# Designing a nanobody against an archaeal winged-helix protein

A glycine near the end of a helix marks this site: with no side chain, it leaves the backbone open to a partner. It belongs to an ArnR1-like winged helix-turn-helix domain-containing protein from a Candidatus Woesearchaeota archaeon, and the binder is a nanobody. All structures and outcomes here are computer predictions, not measurements.

Target, possibly one domain of the protein: MVQKRKFTEIRELLLFSLARGQQTINSLSKSAGVNWKTTENHLIHLIGMGWVREVLHIPYVRIYELTDMGQEKVRKLQQRQPHISVDVDKLGIPNPNGA

Starting nanobody: QVQLVESGGALVQPGGSLRLSCAASGFTVSSHPMRWYRQAPGKEREWVAGMLPKGGLTSYEDSVKGRFTISRDDARNTVYLQMNSLKPEDTAVYYCNVDIKGNYWGQGTQVTVSS

Computed backbone of the complex, before any changes:
Amino acid sequence: MVQKRKFTEIRELLLFSLARGQQTINSLSKSAGVNWKTTENHLIHLIGMGWVREVLHIPYVRIYELTDMGQEKVRKLQQRQPHISVDVDKLGIPNPNGA
Amino acid sequence: QVQLVESGGALVQPGGSLRLSCAASGFTVSSHPMRWYRQAPGKEREWVAGMLPKGGLTSYEDSVKGRFTISRDDARNTVYLQMNSLKPEDTAVYYCNVDIKGNYWGQGTQVTVSS
């Protein structure tokens, strides 16, 4: 069963989308190609891991961003996935040496 | 000032149990996601468990699911990690973590699982 790898791939797409800045849950859903409920469930997991935080939660608007640990994870993922055809050039991935 | 102090680490035999504590000050543990990480010698720090403030939702790394339980005591402002069925692979320094406009870590507590 490859279902576990699919969840990992979805979470990676969400992380790459968040690398360009704060995103709404709707924008994340579109970027990862999954429905709103699936997006919410993955965000709960990513927040639990400490890679994502919720910036805003009001009616009809939920906004998320990467934490410092999330930015580090994205940097490592970009180094490991040179063959992925995701538009990572637009993701604004932080400079790892930019203290 | 945010501070996290872990305690409860010990030497235990395989199959044993241990409860770690993370005493927090400078913030309320019920208001922020709280996490446990661990780091074995020569390895990167890895996430173990997390607890969200709303609804007390928890999440776990696959290798600890069913064996470890994160919980909190709001009156004591303390987070716990109950570790059951301990394995030698669980040997590590365990860290408590919170993100309040940046990451804060405790000093860690050593857990050693060995015969």

Numbering runs sequentially along each chain, without an antibody scheme. The glycine is target G48, flanked by I44, H45, I47 and M49 in its helix. Nearby lie G50 and T67 in loops, R53 on a strand and M69 in another helix. Every mutation is made in the nanobody, starting from the best design so far, the incumbent.

## 1. What does R35W/L52W do?

In CDR1, R35 hydrogen-bonds to the backbone of target I47 and G48 and rests against G48 and G50. In CDR2, L52 touches target I44 and I47. Computed binding goes down, and the starting design stays. The variant has no reliable placement; the tryptophans may be too bulky, or the arginine's bonds may be missed.

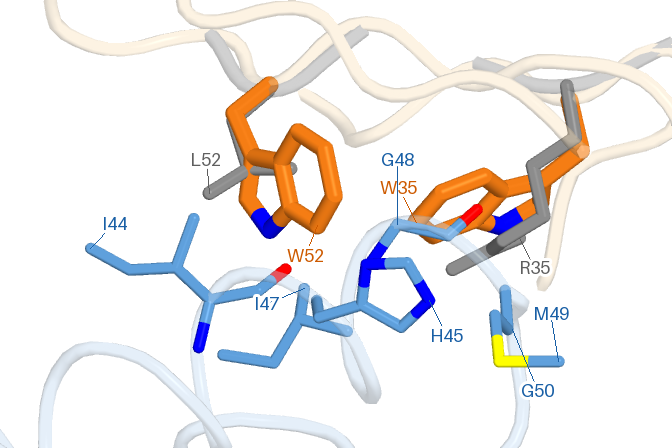
R35W/L52W laid onto the earlier pose near target I44, I47, G48 and G50, with old side chains gray, new ones orange and target residues blue. Dashes in these pictures mark polar contacts in a single prediction; some don't hold up in repeat predictions, and the text doesn't count them.

## 2. How does D99E/N103F fare in CDR3?

D99 forms a salt bridge with target R53, and N103 touches target M69. Predicted affinity is higher, making this the incumbent. E99 keeps the bridge, while F103 spreads over G50, T67 and M69. The ring plausibly buries more surface, though this trial cannot separate the mutations.

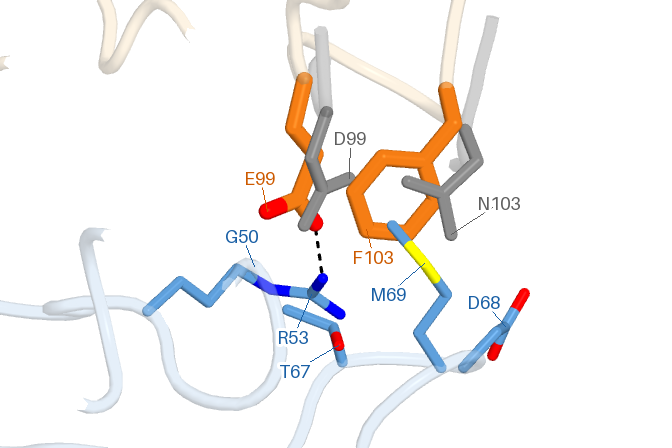
D99E/N103F with target G50, R53, T67 and M69.

## 3. What follows from S59Y?

S59, in CDR2, only grazes target I44, H45 and G48. The mutation is predicted to be very harmful and is dropped. No dependable binding mode emerges, perhaps because a ring cannot fit so close to the helix.

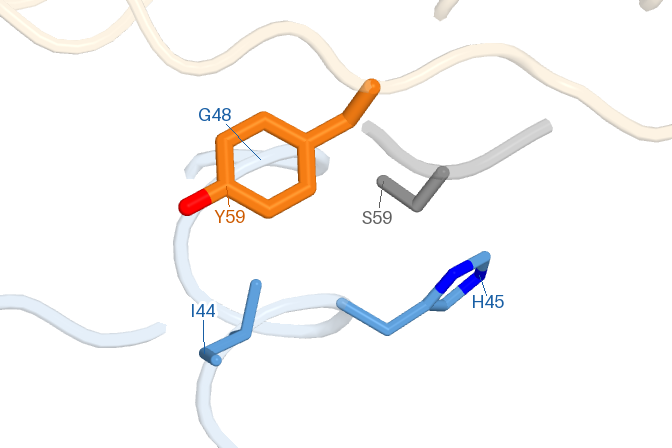
S59Y beside target I44, H45 and G48.

## 4. How does F103I compare?

F103 covers target G50, T67 and M69. With isoleucine, computed binding goes down, so phenylalanine stays. The variant's position is uncertain, but a shorter, branched side chain probably covers this patch less well than a flat ring.

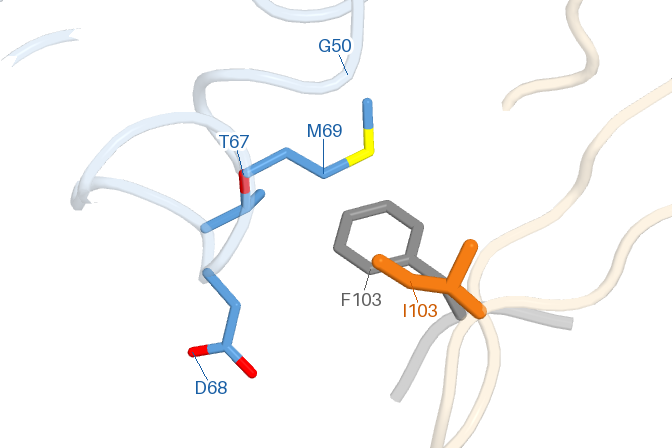
F103I near target G50, T67 and M69.

## 5. What happens with L52N/E99L?

In the incumbent, L52 leans on target I47 and E99 pairs with target R53. Predicted affinity is much lower, and neither mutation is kept. The model finds no convincing complex. Leucine cannot make a salt bridge and asparagine is a poor partner for isoleucine, so either could be responsible.

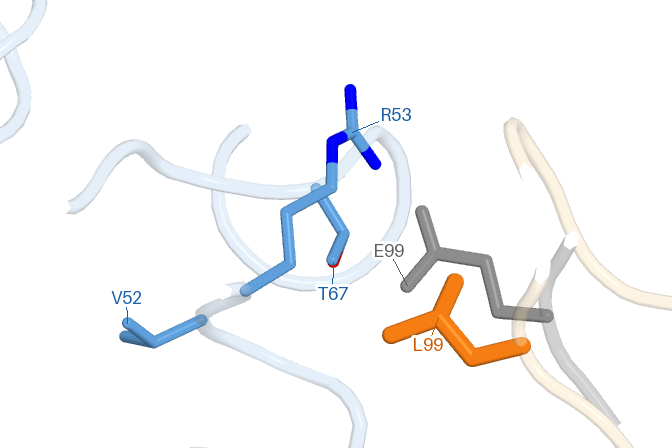
E99L laid onto the earlier pose near target R53 and T67.

## 6. What does P33T change?

P33, in CDR1, touches target I47 in the starting design but has no stable contact in the incumbent. This mutation is predicted to be helpful and is carried forward. T33 settles against I47, possibly because its methyl group suits that surface or because removing proline frees the backbone.

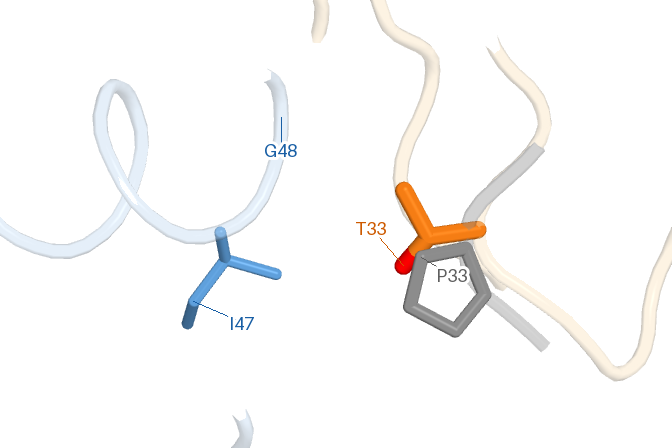
P33T beside target I47 and G48.

## 7. Where does L57W/F103T lead?

L57, in CDR2, rests on target I44, and F103 lies across target G50, T67 and M69. Computed binding goes down sharply, and the incumbent stands. W57 still meets I44, but T103 holds no lasting contact. The uncovered patch is the likelier cause, although tryptophan may contribute.

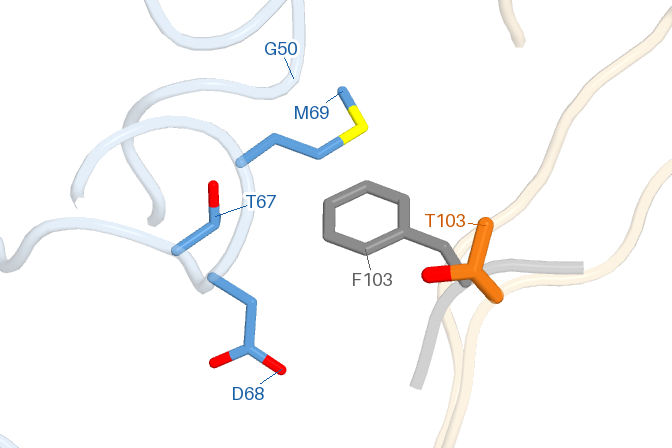
F103T near target G50, T67 and M69.

## 8. What is the effect of T33E/L52E?

Both T33 and L52 touch target I47, and L52 also reaches I44. The pair is predicted to be very harmful and is discarded. No credible pose results, plausibly because burying carboxylates against isoleucines strips them of water and gives little back.

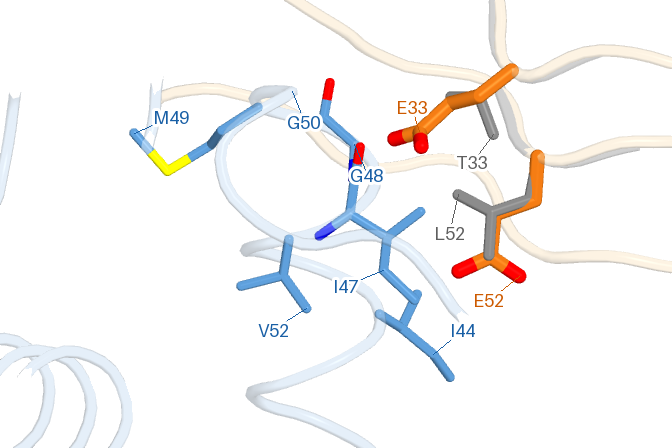
T33E/L52E laid onto the earlier pose near target I44, I47 and G48.

## 9. How does L57K/G102R turn out?

L57 sits on target I44, while G102 in CDR3 has no regular contact. Computed binding goes up, and both mutations enter the incumbent. K57 keeps the I44 contact but approaches the like charge of target K37, and R102 finds no steady partner. These contacts do not explain the gain, and neither mutation can be credited alone.

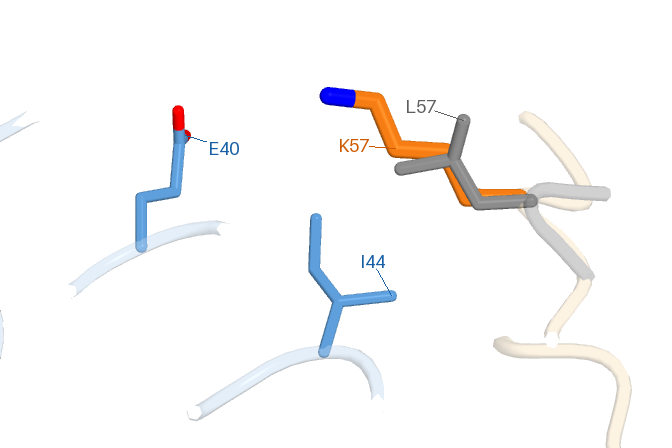
L57K with target E40 and I44.

## 10. What comes of S59E/E99D?

S59 brushes target I44, H45 and G48; E99 bridges to target R53 and now also touches T67. Predicted affinity is lower, so the pair is rejected. E59 lies against I44 and H45 and hydrogen-bonds to H45, while D99 keeps the bridge but loses T67. The shorter reach at 99 or the cost of burying E59 may outweigh the added bond.

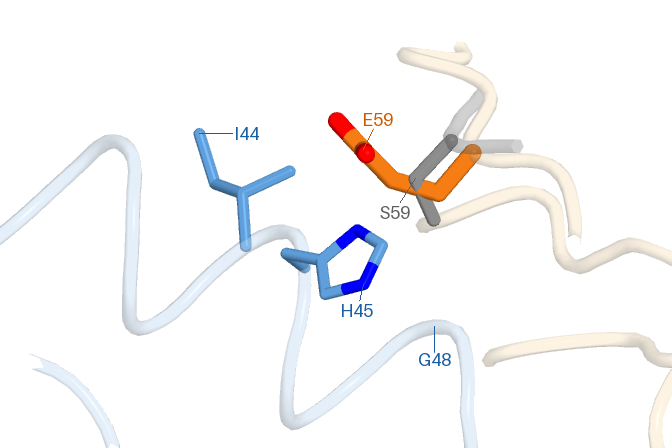
S59E beside target I44, H45 and G48.

## 11. What does T33P do in this setting?

T33 rests against target I47. Restoring proline is predicted to be very harmful, and threonine stays. P33 makes no stable contact, and E99 loses its touch on target T67. With trial 6, this suggests that threonine helps seat the binder beyond its own contact.

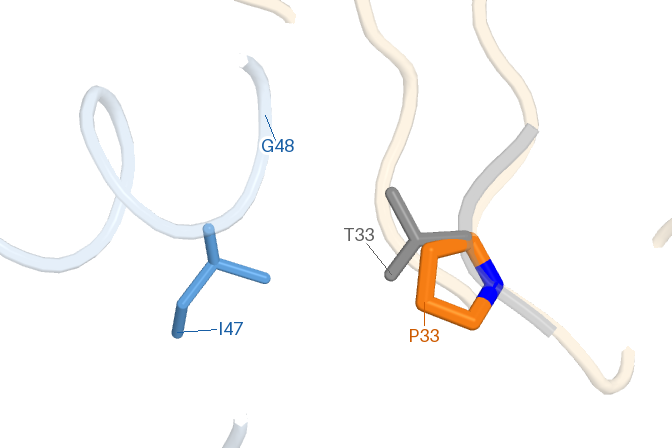
T33P beside target I47 and G48.

## 12. How does F103L fare?

F103 spans target G50, T67 and M69. Leucine gives lower predicted affinity and is not adopted. L103 reaches only M69, and the binder's framework W105 loses its own contact with M69. Hydrophobicity alone seems insufficient; the ring's breadth probably matters.

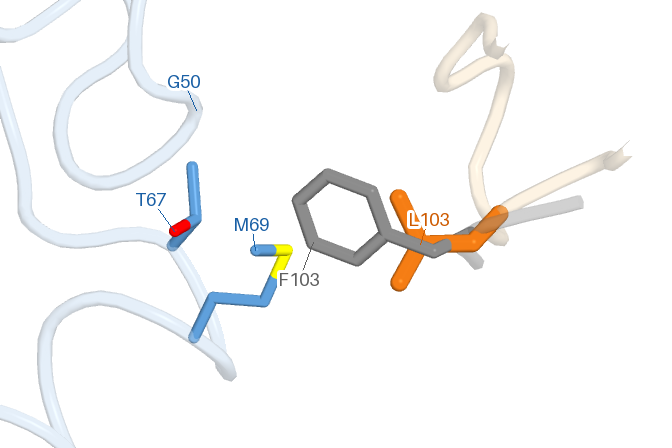
F103L near target G50, T67 and M69.

## 13. What happens with K57Q/F103N?

K57 touches target I44 near K37, and F103 covers target G50, T67 and M69. Computed binding goes down, leaving the incumbent in place. Q57 keeps I44 without the like-charge pairing, and binder S59 gains contact with H45. However, N103 only skims M69 and E99 loses T67. Removing the ring likely contributes, as the single mutations at 103 suggest.

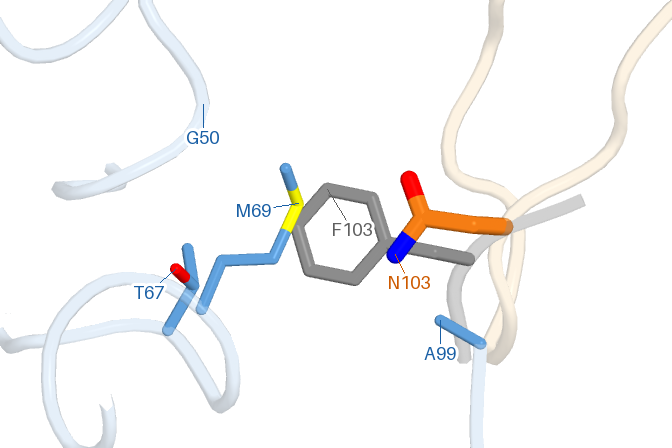
F103N near target G50, T67 and M69.

## 14. What follows from R35M/F103L?

R35 bonds to the backbone of target I47 and G48, while F103 lies on target G50, T67 and M69. Predicted affinity is far lower, and the variant is set aside. It cannot be placed reliably. F103L alone costs less, which implicates methionine, a long side chain with no hydrogen-bond donor.

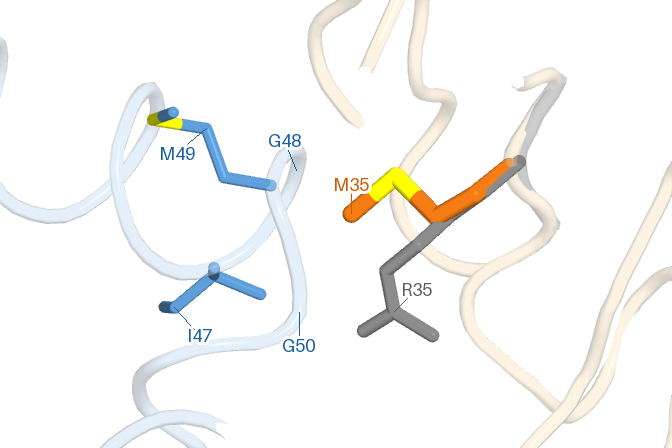
R35M laid onto the earlier pose near target I47, G48 and G50.

## 15. Where does R35E/S59T lead?

R35 hydrogen-bonds to target I47 and G48, and S59 lightly meets target I44, H45 and G48. Computed binding goes down steeply; the incumbent remains. No trustworthy pose appears. Glutamate probably faces backbone carbonyl oxygens that repel it, though threonine's share is unknown.

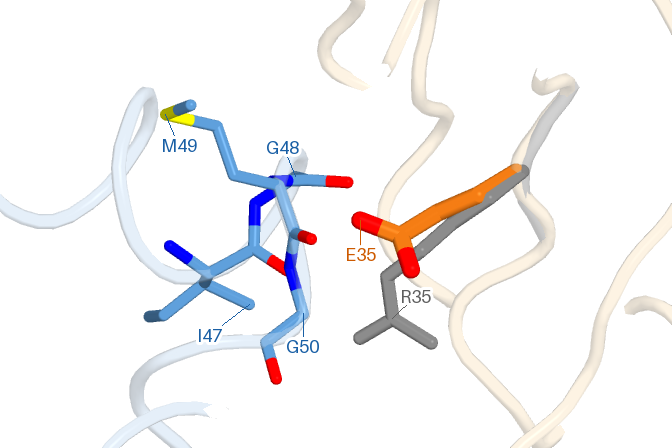
R35E laid onto the earlier pose near target I47, G48 and G50.

## 16. What does R35N/E99Y do?

R35 holds the target backbone at I47 and G48, and E99 engages target R53 and T67. Together the mutations are predicted to be very harmful, and neither is retained. The binding mode is unresolved. Asparagine can donate hydrogen bonds but may be too short, and tyrosine lacks the charge for a salt bridge.

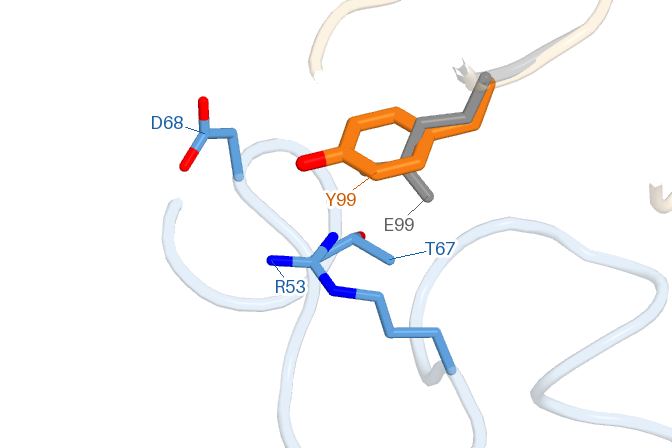
E99Y laid onto the earlier pose near target R53, T67 and D68.

## 17. How does R35L/S59N compare?

R35 bonds to target I47 and G48, while S59 sits at the edge of contact with the same helix. Predicted affinity is much lower, so the incumbent holds. The model settles on no clear arrangement. Leucine cannot replace arginine's hydrogen bonds, a likely cause, although asparagine is not tested alone.

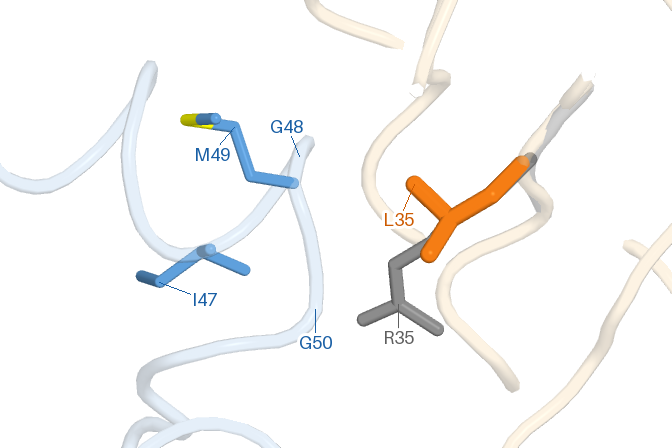
R35L laid onto the earlier pose near target I47, G48 and G50.

## 18. What comes of R35Y/L52Y?

R35 reaches the backbone of target I47 and G48, and L52 contacts the I44 and I47 patch. Computed binding goes down by a wide margin, and both mutations are dropped. As in trial 1, no reliable complex is found, suggesting that paired rings crowd the helix or cannot mimic arginine's bonding.

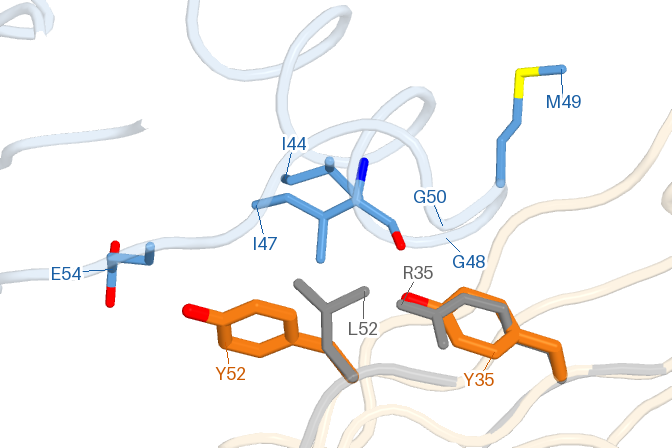
R35Y/L52Y laid onto the earlier pose near target I44, I47, G48 and G50.

## 19. What is the effect of S59F?

S59 makes only glancing contact with target I44, H45 and G48. Phenylalanine is predicted to be very harmful, and serine stays. The pose is again uncertain. Since tyrosine behaves alike, ring bulk is a likelier problem than the hydroxyl.

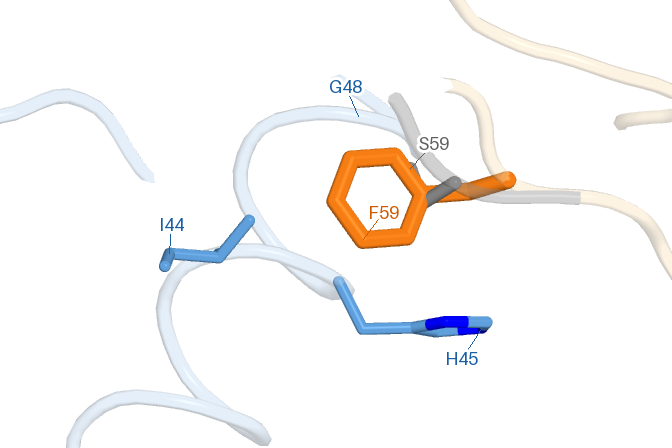
S59F beside target I44, H45 and G48.

## What this target wants from a binder

The best design comes from trial 9 and carries P33T/L57K/D99E/G102R/N103F. Its predicted binding is far better than the starting design's, with moderate confidence in the modelled interface.

Final nanobody: QVQLVESGGALVQPGGSLRLSCAASGFTVSSHTMRWYRQAPGKEREWVAGMLPKGGKTSYEDSVKGRFTISRDDARNTVYLQMNSLKPEDTAVYYCNVEIKRFYWGQGTQVTVSS

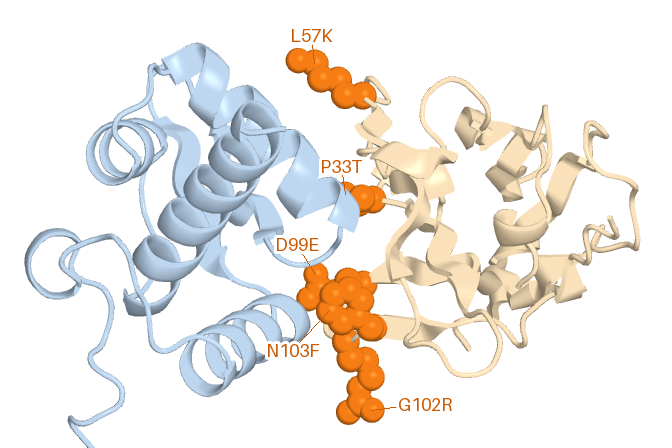
The final complex, with the target pale blue, the binder pale orange and side chains that differ from the start as orange spheres.

The predictions favor a long hydrogen-bond donor at binder position 35, arginine, reaching the backbone of target I47 and G48. Every replacement does worse, though always alongside another mutation. They also favor threonine over proline at 33 against target I47, a broad phenylalanine ring at 103 over target G50, T67 and M69, and an acid at 99 facing target R53, with glutamate also reaching T67.

Binder L52 and K57 cover the target's I44 and I47 patch, although the separate worth of K57 and R102 is unresolved. The binder's framework adds contacts that no trial tests: W47 on target H45, G48 and M49, Y37 on M49 and M69, W105 on M69, and a D62 salt bridge to target K4.

The predictions argue against rings at 59, where small serine does best, and against smaller side chains at 103. Less directly, they discourage bulky or polar replacements at 52, an acid at 33 and loss of the charge at 99.